Designing an antibody against a DUF5082 domain-containing protein from Clostridium

Target sequence: MGDKEYYKTKMVEYEKARDKLASYKEELDRYLDSCRTDFKDFNTVYEASYNLQGEVMDNFNYKSEDFSKEVNQLFGKIEDDISIIDNQRAEADELYNKYRQLYEEACECDN

Starting antibody Fv, numbered sequentially along each chain: VH: QVQLQQSGTELVMPGASVKMSCKASGYTFTDYDMHWVKQRPGQGLEWIGSIYPGKGKTSHNEKFKGKATLTVDESSSTAYMQLSSLTSEDSAVYFCSRVDPPLGVADYWGQGTSVTVSS VL: DIVLTQSPAILSVSPGERVSFSCRASQNVYQLLHWYQQRTNESPRLIIKYDDMLESGIPSRFSGSGSGTDFTLSINSVESEDIADYYCQQSTYDPTTFGGGTKLELK

Here is the predicted structure of the unmutated complex.
């Protein structure tokens, strides 16, 4: 494989990797937004029940606190995954630009 | 042409240490991570750790902390792994591999160094 | 740590058959899932990277696919030279991990 062909191959591979990682990041962003909206709606219901008393309220408050803890853990995991994937996407984009420049320089030498 | 040339077979006594090498050529040594992988006879691949030659930054599988020490010599484009306090569990083939730092894929592998710990 | 479970441990096939290798991750590893071939007494060789991208020099009978936690390596017509152990690797999460492997053998 000559240098020009090698550079083009690497350029295309990193472009594809970058674009797939970008698609996953967008999907996770949308999923996180959806989860935050649902959690906001849950909190509205919780506030509406705030004036209830007795055994029903005690059981509701206990389950609500557990659910909120689980939801916050989910938000944290999604945010961590977004950060990981975006860093990998940025690194792939950097390598794409490196090999695009190398390929373009190799093409200029042929002219 | 990318090439990873590993040092030769080692036959050692229990409790000893061994240091093996992986000489890289055909690419810019400091642009890629170097990974080390263990394979016991008839068994799968197990990641030991990695070193980034430009900074000497290392990462280890927790199982191999204290067992494996990773170093590099930039001037000779050579990576090293030292295994200490050898037992029969350390008898294996050890591979070095070049890994694409952003994406973590091992695109070139050395031929392996066989270590036999005999009692 | 991310556990990659490969199944089955052994695949026995006749030449020309289509075969599929399974790799299941303990959580979503997105696309940073790679496949390696290791023939007897040889080093591993990269065959598929980033889930479905064929490495240069690898025959087109090999393909990769997957989503979420389930990934598949396929050979559409097995040849005798394909007899080897096959491993998946994830590189999304530290530490990087390998599957336990699947041995391909001829009947």
């Amino acid at each position: 494989m000559g240098d020009k062909e090698y550079y083009k191959t690497k350029m295309v591979e990193y472009e594809k990797a970058r674009d797939k990682l970008a698609s996953y990041k967008e999907e996770l962003d949308r999923y996180l937004d959806s989860c935050r909206t649902d959690f906001k709606d849950f909190n509205t219901v919780y506030e509406a029940s705030y004036n209830l008393q007795g055994e029903v309220m005690d059981n509701f408050n206990y389950k609500s606190e557990d659910f909120s803890k689980e939801v916050n853990q989910l938000f944290g995991k999604i945010e961590d995954d977004i950060s990981i994937i975006d860093n990998q996407r940025a690194e792939a984009d950097e390598l794409y630009n490196k090999y695009r420049q190398l390929y373009e320089e190799a093409c200029e030498c042929d002219n | 042409q990318v090439q990873l040339q590993q040092s030769g077979t080692e036959l050692v006594m229990p409790g000893a240490s061994v240091k093996m090498s992986c000489k890289a050529s055909g690419y810019t040594f400091t642009d890629y991570d170097m990974h080390w992988v263990k394979q016991r006879p008839g068994q799968g691949l197990e990641w030991i750790g990695s070193i980034y030659p430009g900074k000497g930054k290392t990462s280890h599988n927790e199982k191999f902390k204290g067992k494996a020490t990773l170093t590099v010599d930039e001037s000779s484009s050579t990576a090293y792994m030292q295994l200490s306090s050898l037992t029969s569990e350390d008898s294996a083939v050890y591979f070095c591999s070049r890994v694409d730092p952003p994406l973590g894929v091992a695109d070139y592998w050395g031929q392996g160094t066989s270590v036999t710990v005999s009692s | 740590d991310i556990v990659l479970t490969q199944s089955p441990a052994i695949l026995s096939v006749s030449p020309g058959e289509r075969v599929s290798f399974s790799c299941r991750a303990s959580q979503n590893v997105y696309q940073l899932l790679h496949w390696y071939q290791q023939r007897t007494n040889e080093s591993p060789r990269l065959i598929i990277k980033y889930d479905d991208m064929l490495e240069s020099g690898i025959p087109s009978r090999f393909s990769g696919s997957g989503s979420g936690t389930d990934f598949t390596l396929s050979i559409n017509s097995v040849e005798s030279e394909d007899i080897a152990d096959y491993y998946c690797q994830q590189s999304t999460y530290d530490p990087t991990t390998f599957g336990g492997g699947t041995k391909l053998e001829l009947k």

All structures and binding outcomes here are predictions from modelled interfaces, not measurements.

1. What happens when the starting design, our first template, takes heavy-chain D100W and L103W together in CDR-H3? It ranks far worse. Both original residues pack against target Y14, and D100 also hydrogen-bonds to it, whereas the variant cannot be placed reliably on the target. Two bulky tryptophans may overcrowd the site, though neither can be blamed alone.

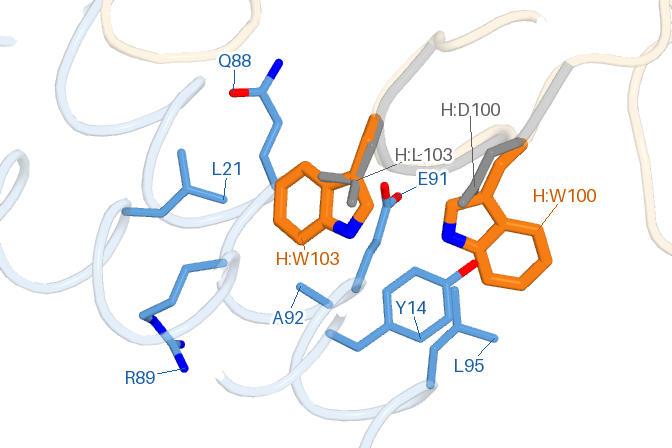
Heavy-chain D100W and L103W laid onto the template's pose near target Y14, Q88, E91 and L95, with old side chains gray, new ones orange and target residues blue. Each close-up shows one of several predicted models, with close polar atoms joined by dashes; the discussion ignores those that don't recur across predictions.

2. How does heavy-chain D31N in CDR-H1 fare alongside light-chain Y30F in CDR-L1? The pair ranks about the same, and the template stays. D31 forms a salt bridge with target K98, while Y30 lies against target Y24, L28, D81 and I85 and hydrogen-bonds to D81. The variant docks differently, with N31 making no lasting contact and F30 against target M1 and T9, so the tie says little about either swap at the original site.

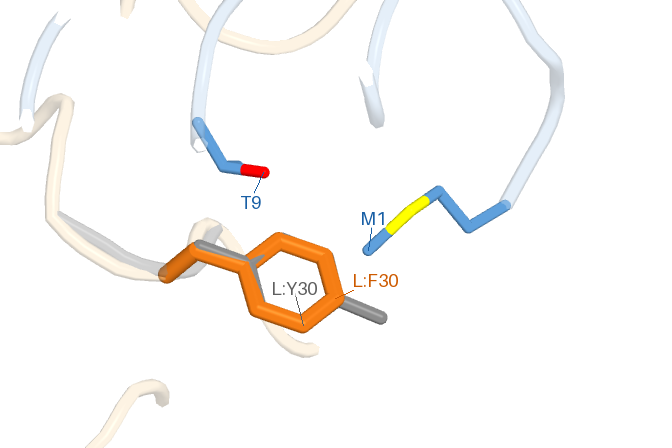
Light-chain Y30F by target M1 and T9, with the old binder laid onto the new pose.

3. What does light-chain Q27F do in CDR-L1? It is predicted to diminish binding. Q27 only grazes target K77, and F27 only grazes target D81. A hydrophobic ring may be poorly suited to this charged rim, but such faint contacts leave the cause uncertain.

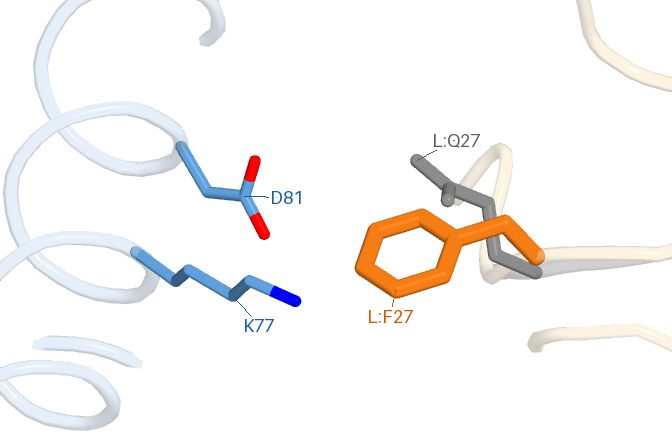
Light-chain Q27F with target K77 and D81.

4. Does heavy-chain Y32F, which removes a hydroxyl from CDR-H1, make a difference? Predicted binding is essentially unchanged. The tyrosine brushes target Y99 and the phenylalanine has no steady partner, suggesting that this contact contributes little.

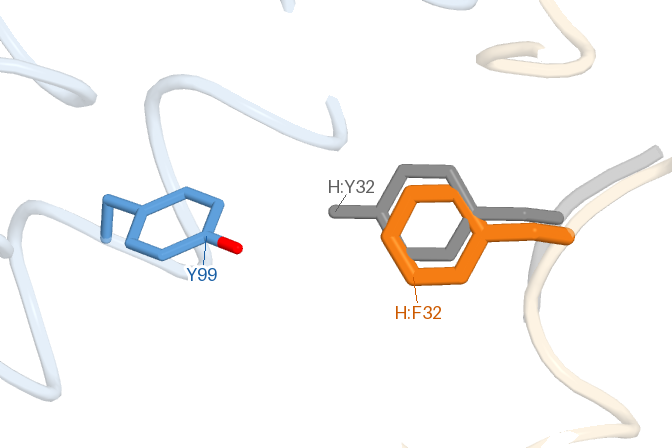
Heavy-chain Y32F with target Y99.

5. How does the target respond to light-chain L32F in CDR-L1? The modelled interaction gets weaker. L32 packs against target Q88, whereas F32 rests on target L21. Heavy-chain Y32 gains a hydrogen bond to target Y6, but light-chain Q31 and Y50 lose their packing on target L21 and A17, respectively. The larger ring seems to make its contact at its neighbours' expense.

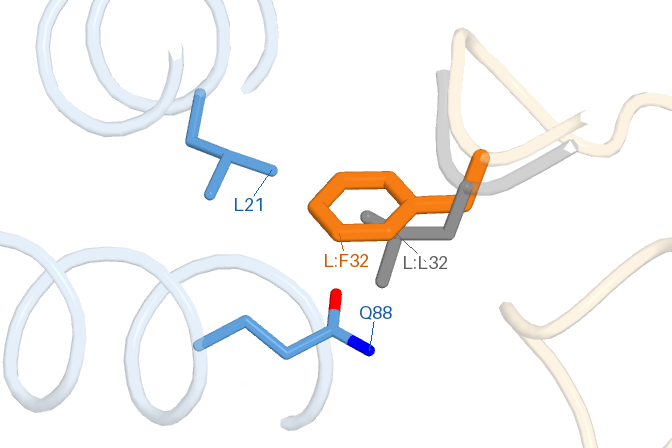
Light-chain L32F with target L21 and Q88.

6. What follows from neutralizing a CDR-H3 charge with heavy-chain D107N? The ranking holds about level. D107 has only a glancing contact with target K10, and N107 has no consistent one. The antibody also adopts another pose, so the tie is weak evidence about the charge itself.

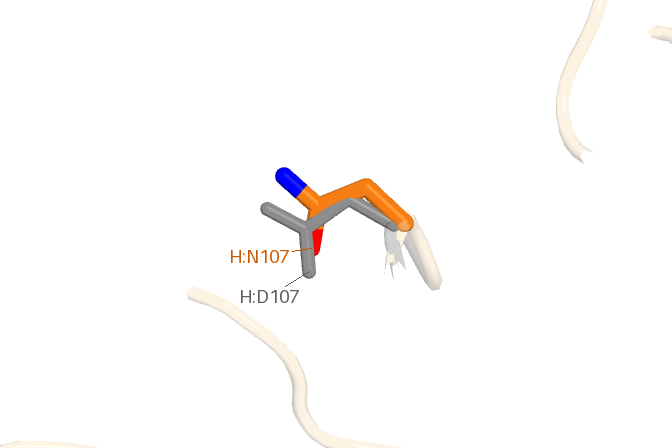
Heavy-chain D107N, with the old binder laid onto the new pose and no target residue near enough to draw.

7. Where does light-chain S56N in CDR-L2 leave the design? It ranks much as before. Both polar side chains just reach target M1, and light-chain K49, in the framework, stops packing against target E13 at no evident cost. The template is still the starting design.

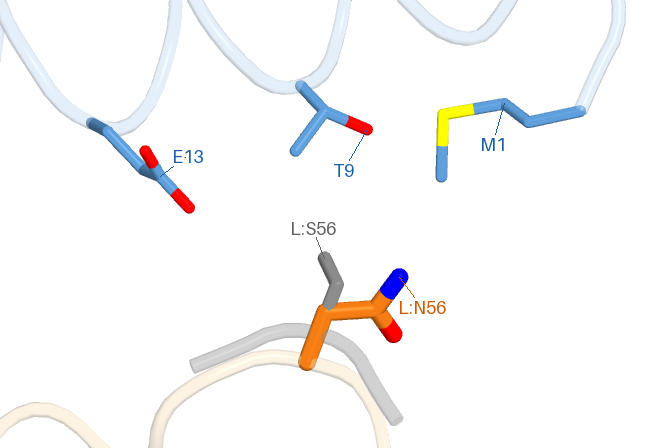
Light-chain S56N with target M1, T9 and E13.

8. What comes of light-chain L32I in CDR-L1? This swap is predicted to boost binding and becomes part of the template. The side chain's packing moves from target Q88 to the hydrophobic L21. Light-chain Y50 gains a hydrogen bond to target Q88 and light-chain M53 settles against target K20, although light-chain Q31 stops packing on K20 and L21. Since phenylalanine also reaches L21, the advantage probably lies in isoleucine's compact, branched shape.

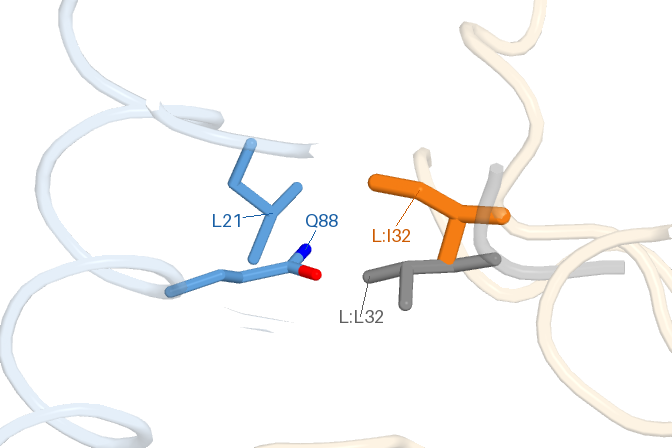
Light-chain L32I with target L21 and Q88.

9. And what of light-chain I32S at that same position? The design ranks worse. Serine gives up the packing on target L21 and merely skims target V12 as the pose shifts. Heavy-chain D100 and P102 lose their packing on target Y14 and L95, respectively, and light-chain K49 no longer lies against target E13. Serine is probably too small and polar to keep the loop seated, so I32 stays.

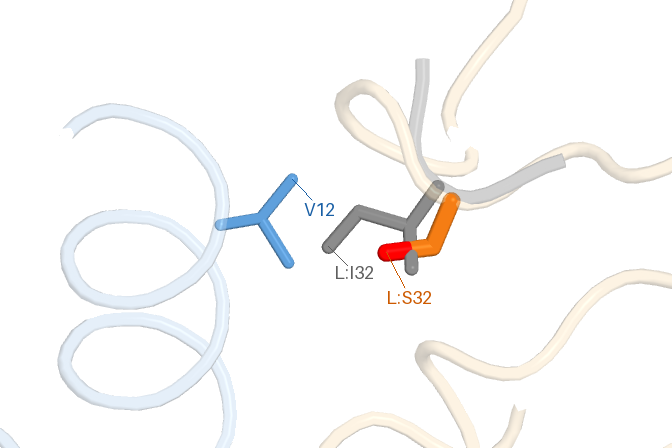
Light-chain I32S by target V12, with the old binder laid onto the new pose.

10. What is the effect of heavy-chain D100L in CDR-H3? Predicted binding falls. Leucine still packs against target Y14 but cannot make aspartate's hydrogen bond. Heavy-chain D31 regains its salt bridge to target K98, while heavy-chain P102 leaves target L95 and light-chain Y50 loses its bond to target Q88. Together with step 1, this suggests that Y14 prefers a small polar partner here.

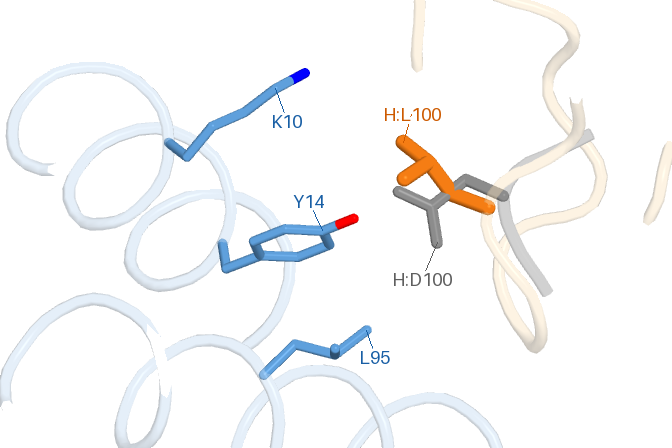
Heavy-chain D100L with target K10, Y14 and L95.

11. How does light-chain D52F play out in CDR-L2? The modelled interaction weakens. Aspartate's salt bridge with target K20 gives way to phenylalanine packing on target K16, in a different pose. An acid likely suits this lysine-bearing stretch of helix better than a ring, although the changed pose complicates the comparison.

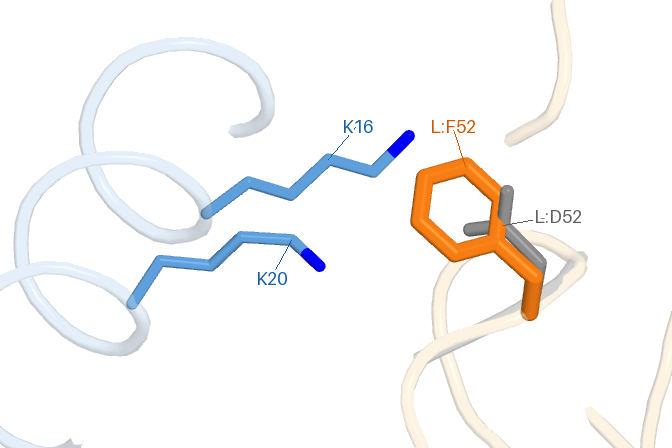
Light-chain D52F by target K16 and K20, with the old binder laid onto the new pose.

12. What results from light-chain T92A in CDR-L3? The design ranks far worse. T92 only lightly touches target I84 and Q88, yet the alanine variant has no dependable pose. Those contacts do not explain so large a drop; threonine may instead support the loop's shape.

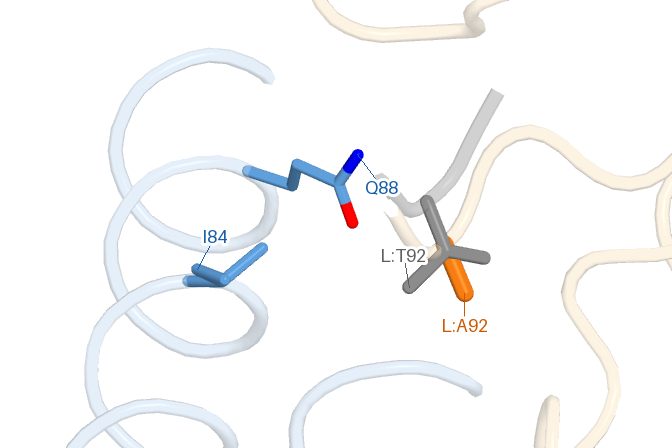
Light-chain T92A with target I84 and Q88.

13. Does an acid in CDR-H1, through heavy-chain Y32D, change anything? Predicted binding stays about where it was, and the template is kept. Y32 grazes target Y6 and Y99, while D32 finds no stable contact. As in step 4, the position appears tolerant.

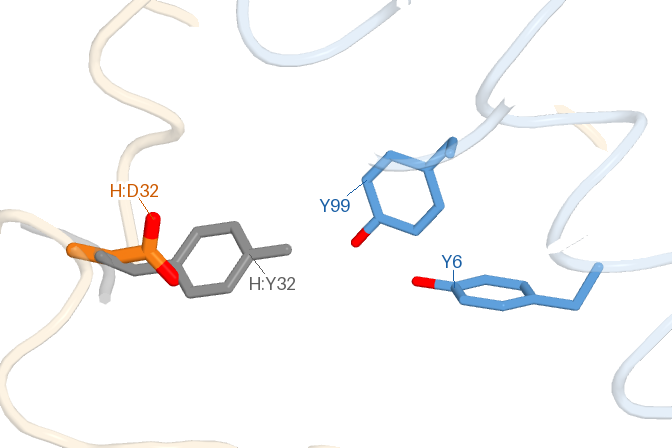
Heavy-chain Y32D with target Y6 and Y99.

14. What happens with light-chain S56D in CDR-L2 and light-chain S91G in CDR-L3 together? The modelled interaction gets stronger, and both swaps join the template. Position 56 goes from brushing target M1 to packing on it, and position 91 from brushing target Q88 to a backbone hydrogen bond with it. Heavy-chain P102 adds packing on target Y14 and its own backbone bond to Q88, and light-chain Q31 hydrogen-bonds to target Y24. In exchange, heavy-chain L103 leaves Y14, light-chain Y50 loses its bond to Q88, and light-chain M53 leaves target K20. Glycine may make room for the loops to settle, but this step cannot divide the credit.

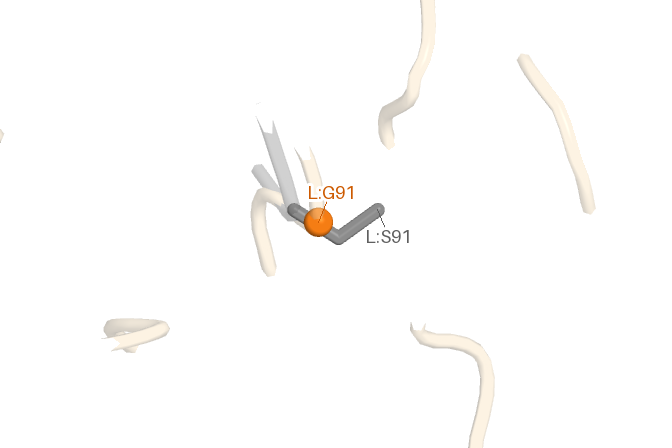
Light-chain S91G, with no target residue near enough to draw.

15. How do light-chain E55L in CDR-L2 and the reversal G91S in CDR-L3 fare as a pair? They are predicted to diminish binding. E55 has no steady contact, and L55 just reaches target E13. S91 keeps the backbone bond to target Q88, so that bond does not require glycine. Heavy-chain L103 and light-chain M53 recover their earlier packing, but heavy-chain P102 loses its bond to Q88 and its packing on target Y14 and A92. This fits the idea that glycine helps seat CDR-H3, though E55L could also be responsible.

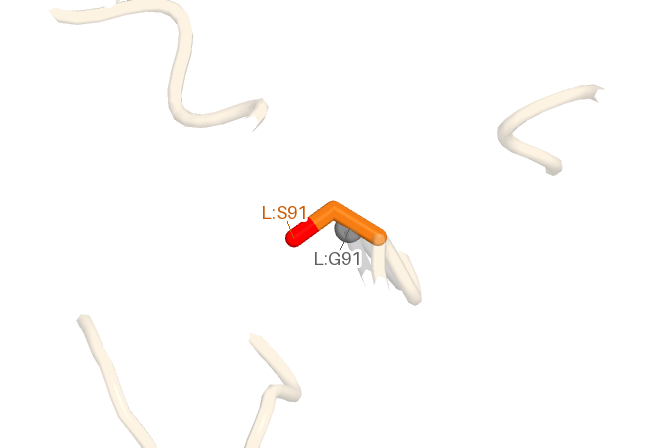
Light-chain G91S, with no target residue near enough to draw.

16. What does light-chain Y30F in CDR-L1 do on its own? It ranks worse than the template. The ring still lies against target Y24, L28 and I85, but its packing and hydrogen bond with target D81 disappear, as does heavy-chain P102's backbone bond to target Q88. The hydroxyl appears to matter in this pose; the tie in step 2 involved another template, a second swap and a different pose.

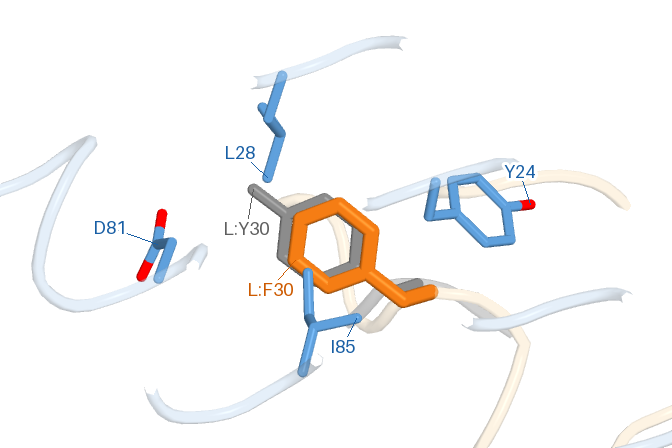
Light-chain Y30F with target Y24, L28, D81 and I85.

17. What about light-chain T92S, which keeps a hydroxyl in CDR-L3? Predicted binding drops sharply. Threonine makes only faint contact with target I84, I85 and Q88, yet with serine no trustworthy pose emerges. Alanine and serine both lack threonine's branching, which may brace the loop, but the contacts alone do not account for the result.

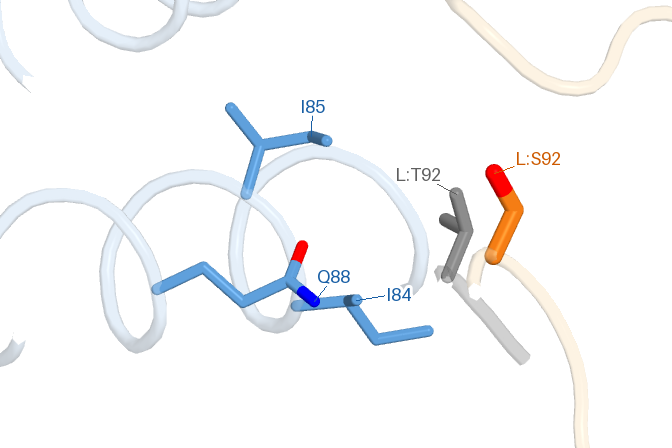
Light-chain T92S laid onto the template's pose, with target I84, I85 and Q88.

18. How does light-chain Y50F in CDR-L2 turn out? It ranks better and is carried forward. Both rings pack against target A17, K20 and L21. Light-chain Q31 regains packing on K20 and light-chain Y93 adds a hydrogen bond to target K77, while light-chain D52 loses its salt bridge to K20 and pairs with target K16. The hydroxyl has lacked its bond to target Q88 since step 14, so this largely nonpolar patch plausibly favors a plain ring.

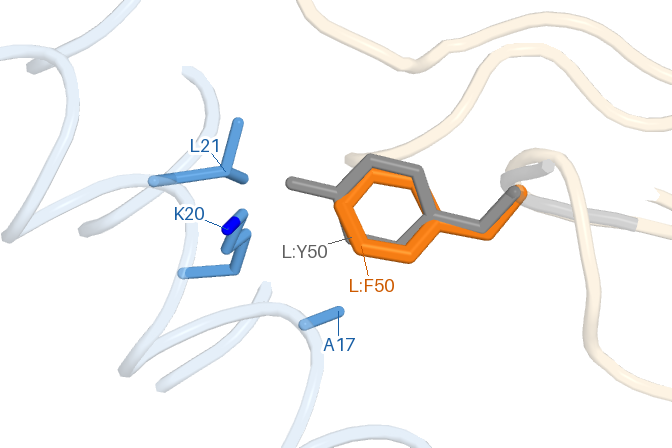
Light-chain Y50F with target A17, K20 and L21.

The best design overall carries light-chain L32I, Y50F, S56D and S91G, and it ranks far better than the start, with a confidently predicted interface.

Final sequence: VH: QVQLQQSGTELVMPGASVKMSCKASGYTFTDYDMHWVKQRPGQGLEWIGSIYPGKGKTSHNEKFKGKATLTVDESSSTAYMQLSSLTSEDSAVYFCSRVDPPLGVADYWGQGTSVTVSS VL: DIVLTQSPAILSVSPGERVSFSCRASQNVYQILHWYQQRTNESPRLIIKFDDMLEDGIPSRFSGSGSGTDFTLSINSVESEDIADYYCQQGTYDPTTFGGGTKLELK

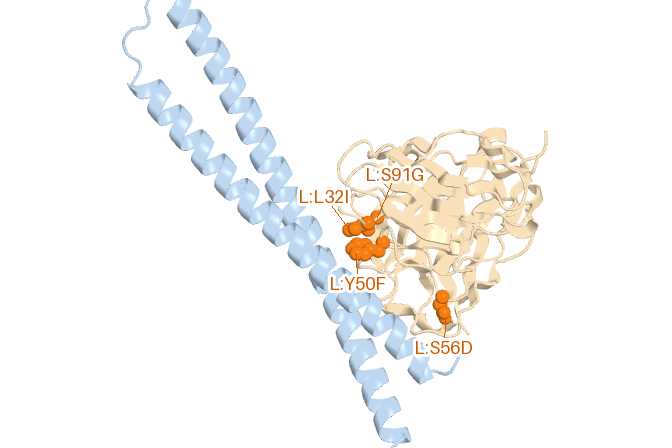
The whole final complex, with the target pale blue, the binder pale orange and side chains that differ from the start as orange spheres.

What does this target want from a binder? The predictions favor nonpolar cover for the helical patch around target A17 and L21: a medium, branched isoleucine at light-chain 32 and a phenylalanine at light-chain 50. They favor tyrosine at light-chain 30, whose ring meets target Y24, L28 and I85 while its hydroxyl reaches D81. Light-chain Y93, untested here, also bonds to target D81 and K77.

In CDR-H3, the models favor a small hydrogen-bonding aspartate at heavy-chain 100 for target Y14, with heavy-chain P102 lying against target Y14, E91, A92 and L95. Target Q88 takes backbone bonds from P102 and light-chain G91, a glycine favored in combination with light-chain D56. Light-chain 52 is best left acidic near target K16 and K20, and light-chain 92 left as threonine despite its slight contact.

The predictions argue against paired tryptophans in CDR-H3, leucine at heavy-chain 100, phenylalanine at light-chain 27, 30, 32 or 52, serine at light-chain 32, and smaller side chains at light-chain 92. Heavy-chain 32 tolerates the swaps tried but gains nothing from them.